# Minibinder variants against a Bacillota recombinase

The target is a recombinase from Bacillota.

Target sequence: MDFSYDEYEKQCEKICAVNYQLLDLFEEDLRDLSPKTVRQHVSNVDFYINDYLLYEDALSFEAGIEKIDDFLGNFFIRKCMWSTPGNIKSTAASIKKFYKCMLDHGKIQRASYNYLCSEIKERMPKWQADCEQYNDIDADNPFDYF

Starting minibinder: MFEDLEVPEMTKAEQLAALGEFFESFGFDQPPEVFYHLARRMSEEDARFNVELMGRQIRRLNPRSDNPVSEEEIRERLRALLQALLSIKRQR

Predicted complex (target, then binder):
């Protein structure tokens, strides 16, 4: 049994516990939306902060401000076979709503939120184009994007 | 996950049908040929990783869905998906 792995898991459990408190807060902020829409937003953010940010590191939700390009521009396209240009856009929208909620509750600074929004706006066309090309069944070379 | 899974012989039509059934039931609106294409390019390790990730997402959404399904049904759907993916990978 690897003690380093056990320490990593314990860190992730602590971060997960905090993350689920943040997701409860987020869900409450969205109470005016339909239940289906709320579930989708919460699920998208849950994936980002719990599955992606904790995949190989024990990163708190604040790290997600700087990781959005690595996530939507690489990991989501290349590692998640269900990714599409459409759900890149909807996932980005969910993530933006989440960090707005964090800003409104004093958990991040305005500058961090503005950076995230700017990154999403600037990079979205490339993310969607890269995803479309990666999923293109007529493409013969999967390494065109490496 | 499902490390001792038996992989049945499947025709391409059966593989496409299994992919289409799973992803449509999960709410994805892509042709099953896209998933077939991606399955042929990924490693077996990546196929198992995708099934694990989709299992996590299903388990998140299921308790809040209009028609939740049992854990046993979730496992059966994930098993069927992995069988289709591995069948595609091993046919050559």
């Amino acid at each position: 049994m690897d003690f380093s792995y056990d320490e990593y898991e314990k860190q992730c459990e602590k971060i997960c516990a905090v993350n689920y408190q943040l997701l409860d807060l987020f869900e409450e902020d969205l109470r005016d939306l339909s239940p289906k829409t709320v579930r989708q937003h919460v699920s998208n953010v849950d994936f980002y902060i719990n599955d992606y940010l904790l995949y190989e590191d024990a990163l708190s939700f604040e790290a997600g401000i700087e990781k959005i390009d690595d996530f939507l521009g690489n990991f989501f396209i290349r590692k998640c076979m269900w990714s599409t240009p459409g759900n890149i856009k909807s996932t980005a929208a969910s993530i933006k709503k989440f960090y707005k909620c964090m800003l409104d509750h004093g958990k991040i600074q305005r500058a961090s939120y503005n950076y995230l929004c700017s990154e999403i706006k600037e990079r979205m066309p490339k993310w969607q184009a890269d995803c479309e090309q990666y999923n293109d069944i007529d493409a013969d070379n999967p390494f065109d994007y490496f | 996950m499902f490390e001792d899974l038996e992989v049945p012989e499947m025709t391409k039509a059966e593989q496409l049908a299994a992919l289409g059934e799973f992803f449509e039931s999960f709410g994805f609106d892509q042709p099953p040929e896209v998933f077939y294409h991606l399955a042929r390019r990924m490693s077996e390790e990546d196929a198992r990783f995708n099934v694990e990730l989709m299992g996590r997402q299903i388990r998140r959404l299921n308790p809040r869905s209009d028609n939740p399904v049992s854990e046993e049904e979730i496992r059966e759907r994930l098993r069927a998906l992995l069988q289709a993916l591995l069948s595609i990978k091993r046919q050559r």

Every structure here is computed, and every binding outcome is inferred from those models rather than measured.

Step 1. The predicted affinity of the Q57E variant, set against the starting design, comes out ahead. In helix 3 of the binder, glutamine rests against target F47, whereas glutamate hydrogen-bonds to target S43. That bond plausibly outweighs the loss of binder M54's contact with target M81. This variant becomes the template, the best design so far, on which we build.

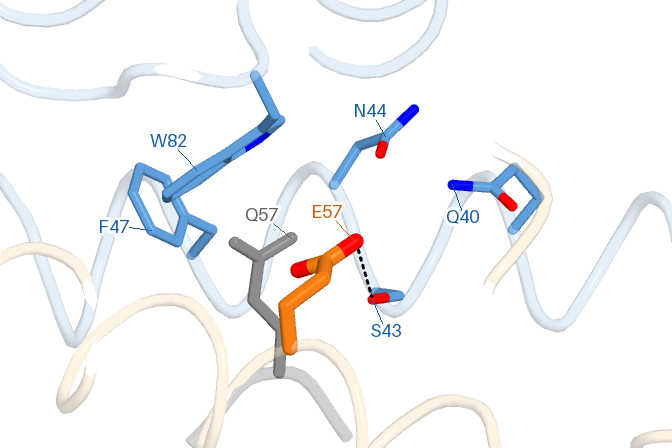
Q57E near target S43 and F47, with the old side chain gray, the new one orange and target residues blue. Dashes in these pictures mark polar contacts in a single prediction; only those that persist from model to model count as bonds in the text.

Step 2. Now, when it comes to F35Y+M54S+R64K, predicted binding gets worse. Binder Y35, in helix 2, only grazes target M81, and the short S54, in helix 3, hardly reaches target W82. Binder K64 makes a backbone hydrogen bond with target R39, while binder N50 loses its bond to target M81. Thinner hydrophobic packing may be responsible, but the substitutions arrive together. We keep the template.

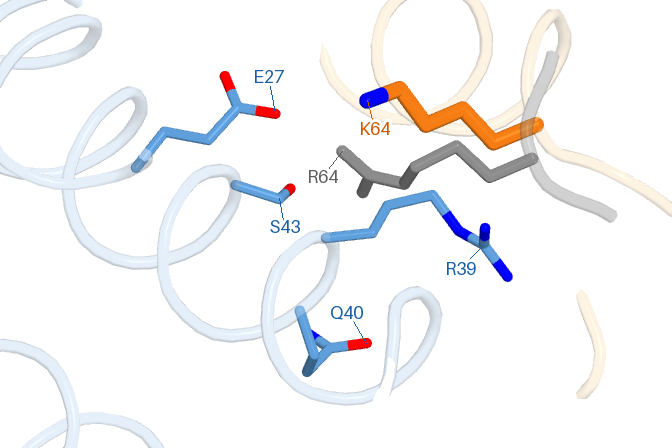
R64K, with target E27, R39, Q40 and S43.

Step 3. Against the template, the R56K variant ties on predicted affinity. At this helix 3 position, arginine and lysine each form a salt bridge with target D51, so the chemistry hardly changes. We keep arginine.

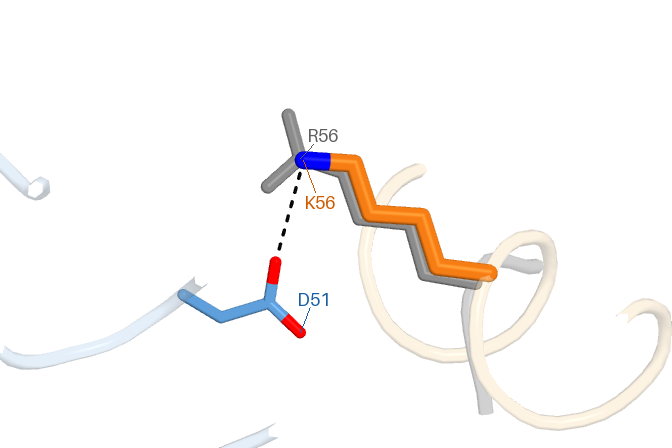
R56K beside target D51.

Step 4. So, R60D versus the template: the variant is predicted to bind more weakly. The helix 3 arginine forms salt bridges with target D46 and D51. Aspartate gives these up and hydrogen-bonds to target S43, which binder E57 stops doing. A short, negative side chain probably suits this acidic patch poorly, and R60 stays.

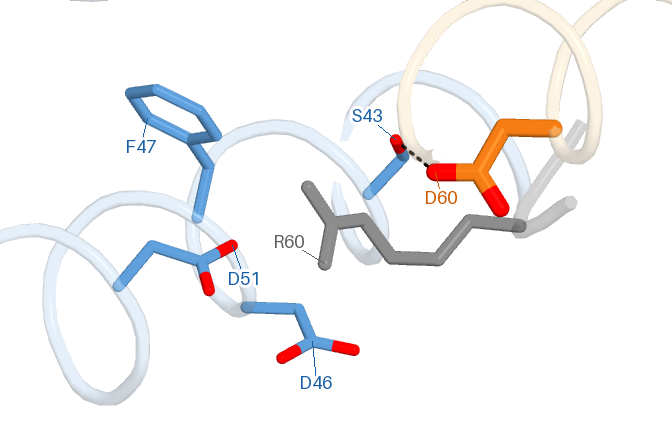
R60D, with target S43, D46, F47 and D51.

Step 5. The computed affinity of R64Y comes out ahead of the template's. Here in helix 3, arginine lies against target R39, putting like charges together. Tyrosine keeps the contact without the charge, and binder R60 gains a hydrogen bond to target S43. Relief of repulsion is the likely benefit, and Y64 joins E57 in the template.

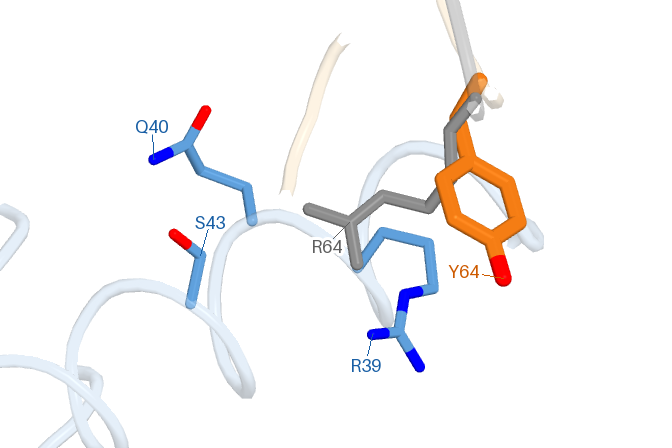
R64Y, with target R39, Q40 and S43.

Step 6. When it comes to M54S alone, modelled binding gets worse. Methionine lies against the indole of target W82, which serine scarcely reaches, and binder N50 again loses its bond to the target M81 backbone. The missing nonpolar contact is the likely cost, and it may have contributed in step 2. We keep methionine.

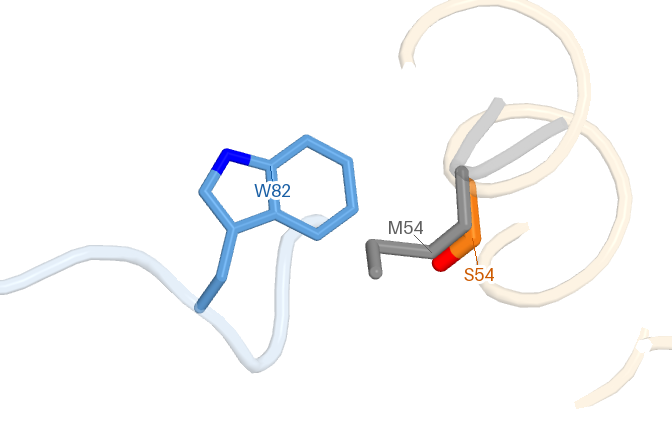
M54S beside target W82.

Step 7. Against the template, D46E ties on computed affinity. The binder's helix 3 aspartate pairs with target K79, and glutamate preserves that salt bridge, apparently accommodating its extra length. The template is unchanged.

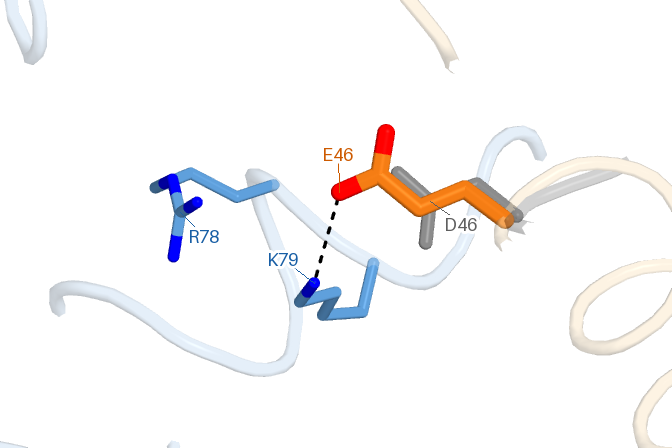
Binder substitution D46E, with target R78 and K79.

Step 8. So, Y64F versus the template: they are predicted to bind the same. Either ring sits against target R39, suggesting that the tyrosine hydroxyl adds little. Binder L38 picks up a contact with target N135, to no evident benefit. Tyrosine stays.

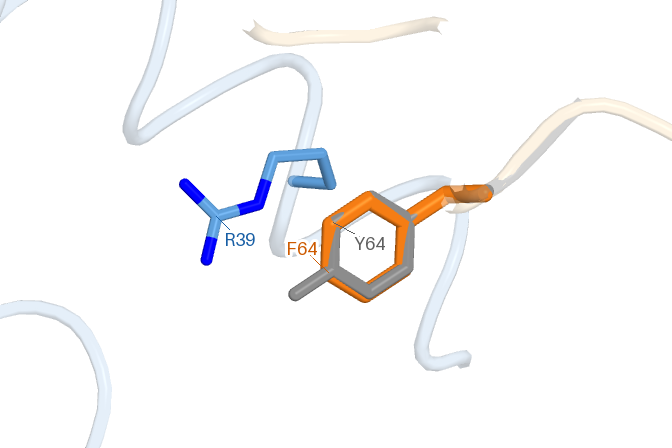
Y64F beside target R39.

Step 9. The predicted affinity of V34K+F49L+E57Q, set against the template, comes out ahead. In helix 2, lysine keeps valine's contact with target N135 and adds hydrogen bonds to the backbone of target M81 and S83. In helix 3, binder L49 stays against target Y55 but trades target F75 for K79, while binder L53 picks up F75. The restored binder Q57 touches target F47 and now also bonds to target S43. Binder Q30 gains a bond to the target W82 backbone, though binder R60 loses its bond to target S43. Lysine's reach toward backbone carbonyls is an attractive explanation, but no substitution is isolated. All three enter the template.

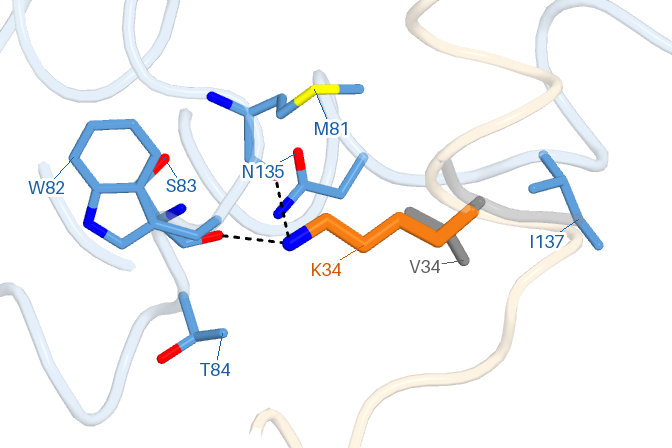
V34K, with target M81, W82, S83 and N135.

Step 10. Now, with N50Q, predicted binding stays where it was. The helix 3 asparagine hydrogen-bonds to the backbone of target K79 and M81, while the longer glutamine bonds to that of R78 and M81. This looks like an even exchange, although binder L53 loses touch with target W82. We keep asparagine.

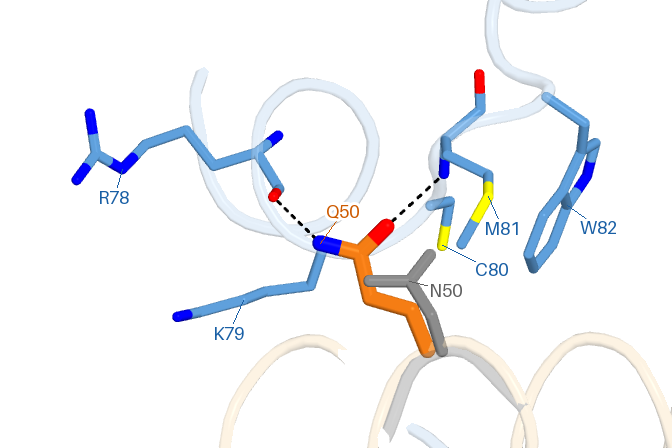
N50Q, with target R78, K79, M81 and W82.

Step 11. Against the template, F35M+H37K+M42F loses heavily on predicted affinity. Binder M35 and the loop residue F42 still touch target M81. In helix 2, binder K37 keeps histidine's contact with target I137 but lacks its bond to the target D136 backbone. Binder K34 also loses its bonds to target M81 and S83, as binder Q30 shifts onto them from target W82. The disturbed network may explain the drop, though we cannot blame any one substitution. The template stands.

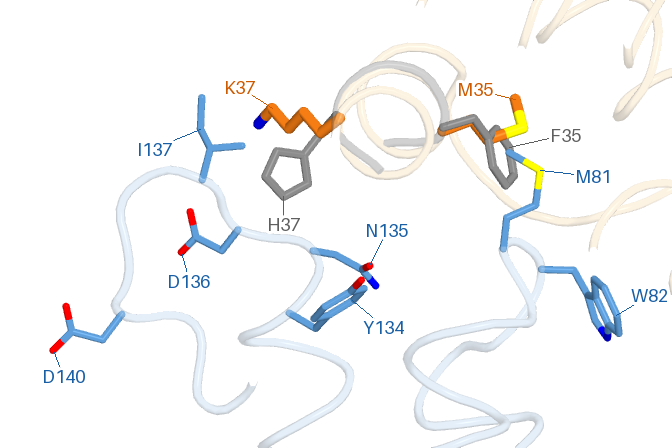
H37K and F35M, with target M81, W82, D136 and I137.

Step 12. So, N50E+M54Q+Q57L versus the template: the variant is predicted to bind far more weakly. In the template, these helix 3 positions bond to the target backbone at K79 and M81, cover target W82, and bond to target S43. The variant cannot be placed reliably on the target, so we have no new contacts to read. Removing hydrogen-bond donors while making a nonpolar contact polar may be too much at once. Nothing carries forward.

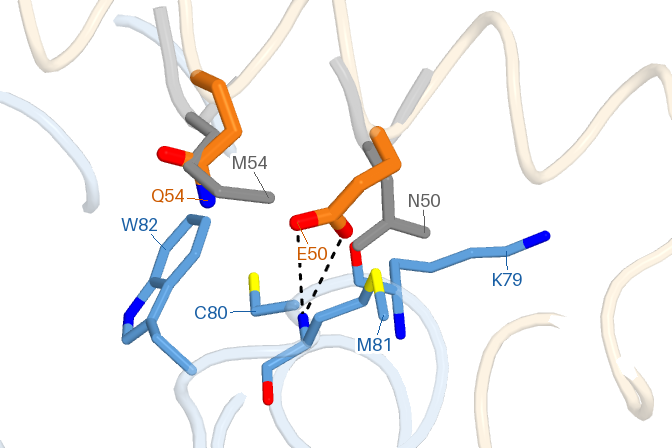
N50E and M54Q, with target K79, C80, M81 and W82.

Step 13. The modelled affinity of N50M comes out even with the template's. Methionine gives up asparagine's bonds to the target backbone and instead nestles against target K79, M81 and W82, while binder L53 and M54 lose some contact there. Packing can apparently stand in for these hydrogen bonds. Asparagine stays.

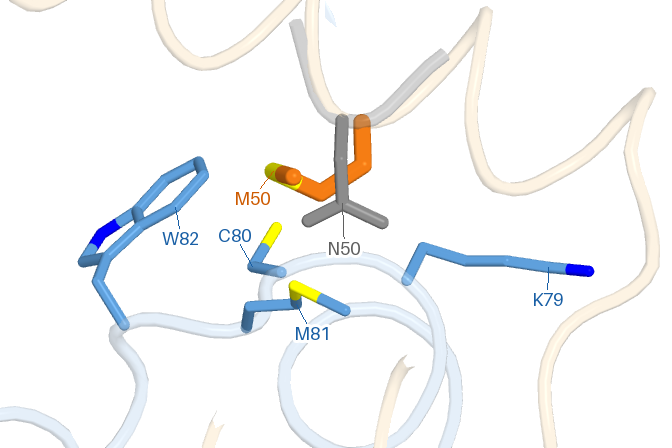
N50M, with target K79, C80, M81 and W82.

Step 14. When it comes to F23W+E33D+F35H, predicted binding gets worse. In helix 1, tryptophan keeps phenylalanine's contact with target M81 and also reaches target W82. Binder H35 adds a bond to the target M81 backbone, and binder position 33 only brushes target I137 either way. However, the binder's loop residues F28 and Q30 lose contact with target W82 and T84, respectively. Those losses may outweigh the gains, and we keep the template.

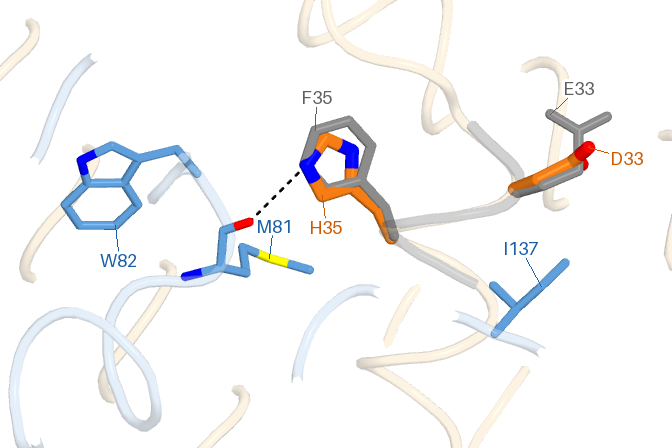
F35H and E33D, with target M81, W82 and I137.

Step 15. Against the template, E33V+K34N+R41M loses by a wide margin on computed affinity. All three sit in helix 2, where position 33 remains peripheral. Binder N34 lacks lysine's bonds to the backbone of target M81 and S83. Binder M41 touches target Y134 and N141 but lacks arginine's bond to the Y134 backbone. Losing these long hydrogen-bond donors probably matters, though their shares are unknown. The template stands.

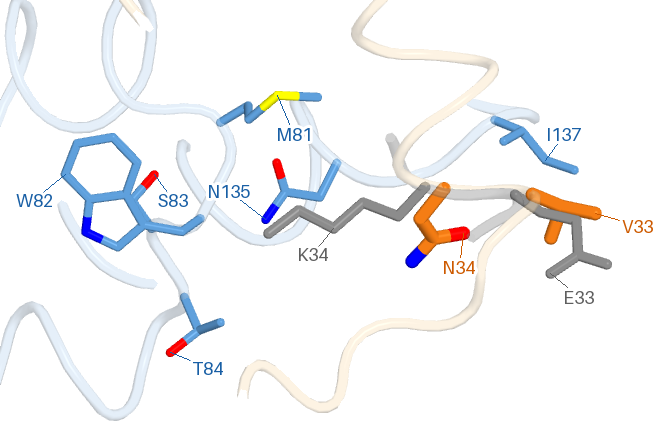
K34N and E33V, with target M81, S83, N135 and I137.

Step 16. So, F35L versus the template: the variant is expected to bind more weakly. Leucine still touches target M81, but binder K34 loses its bonds to target M81 and S83, and binder Q30 moves its bond from target W82 to M81. The cost may therefore be indirect, passed through the neighbours. We keep phenylalanine.

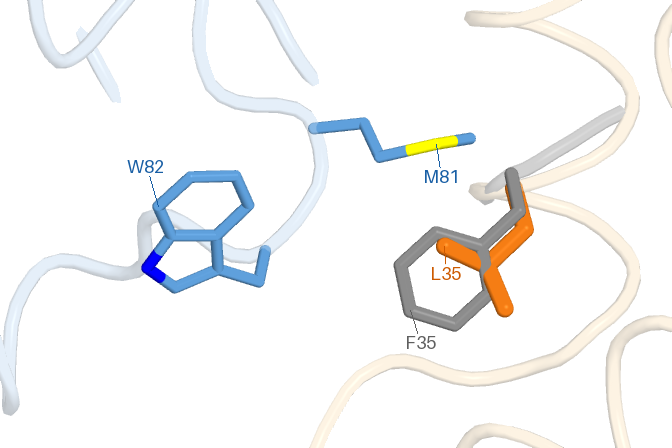
F35L, with target M81 and W82.

Step 17. The predicted affinity of F35A, set against the template, comes out even. Alanine hardly reaches target M81, so direct packing from this position appears dispensable. Binder K34 loses its bond to target M81 but keeps the one to target S83, and binder Q30 bonds to both residues. That surviving lysine bond might separate alanine from leucine, but the contacts do not settle it. Phenylalanine stays.

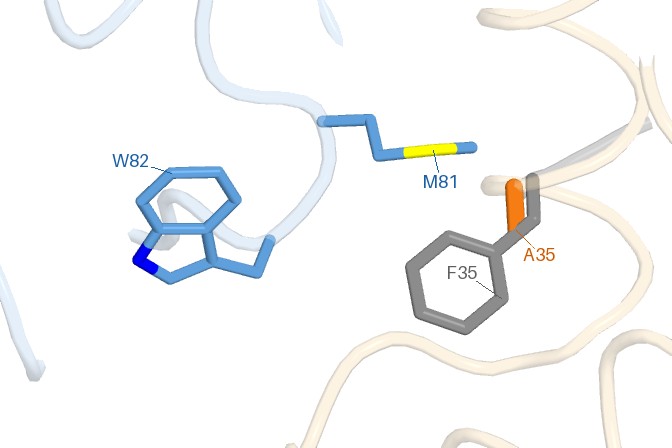
F35A, with target M81 and W82.

Step 18. Now, when it comes to R56D, modelled binding stays where it was. The salt bridge with target D51 gives way to a close approach of negative charges. Binder L53 gains contact with target D51, and binder Q57 loses its bond to target S43. These contacts do not explain the tie, which suggests that this salt bridge contributes little. We keep arginine.

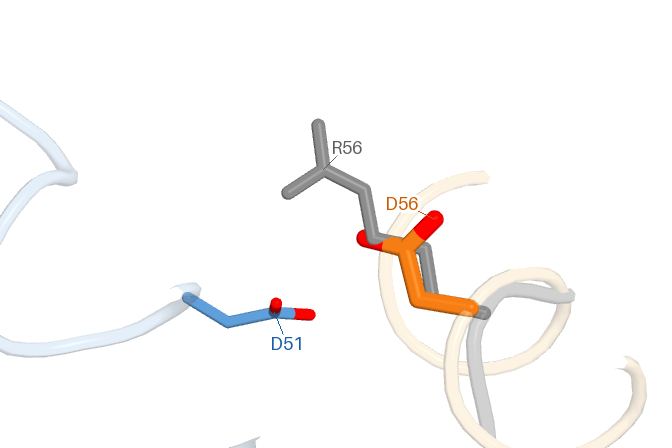
R56D beside target D51.

The best design overall is the template from step 9, predicted to bind far better than the start. It differs from the start by V34K+F49L+R64Y, since position 57 is back to glutamine.

Final minibinder: MFEDLEVPEMTKAEQLAALGEFFESFGFDQPPEKFYHLARRMSEEDARLNVELMGRQIRRLNPYSDNPVSEEEIRERLRALLQALLSIKRQR

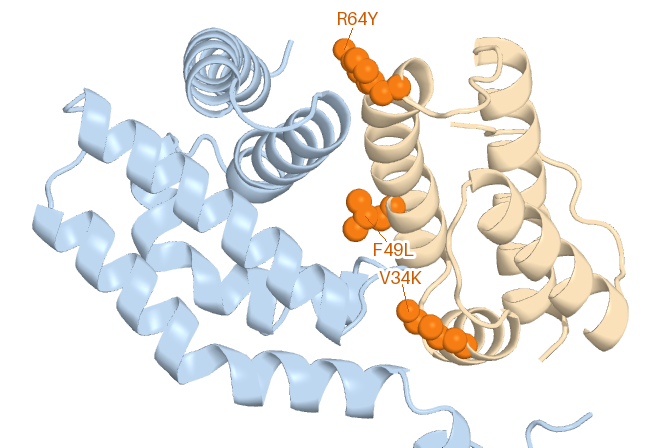
The whole final complex, with the target pale blue, the binder pale orange and the side chains that differ from the start as orange spheres.

So what does this target want? The predictions favor a nonpolar surround for target M81 and W82, supplied by binder F23, F28, L38, M42, L53, M54 and L85. Of these, only M54 is tested alone, and shrinking it to serine weakens predicted binding. They also favor hydrogen-bond donors in helix 2 that reach the target backbone, namely binder K34, H37 and R41, although that evidence comes from combined substitutions. Along helix 3, they favor a long, positive side chain at binder position 60, facing target D46 and D51, and an uncharged aromatic ring at binder position 64, against target R39. Binder position 57 appears to suit a polar partner for target S43, and leucine at binder position 49 belongs to the best combination without being tested alone.

There is room to vary: binder position 46 accepts either acid, 50 accepts glutamine or methionine, and 56 tolerates even a reversed charge. Binder position 35 follows no simple size rule, since alanine matches phenylalanine while leucine falls behind. The predictions argue against an aspartate at binder position 60, an arginine beside target R39, changing binder positions 50, 54 and 57 together as in step 12, and substitutions that pull binder K34 entirely off the target backbone.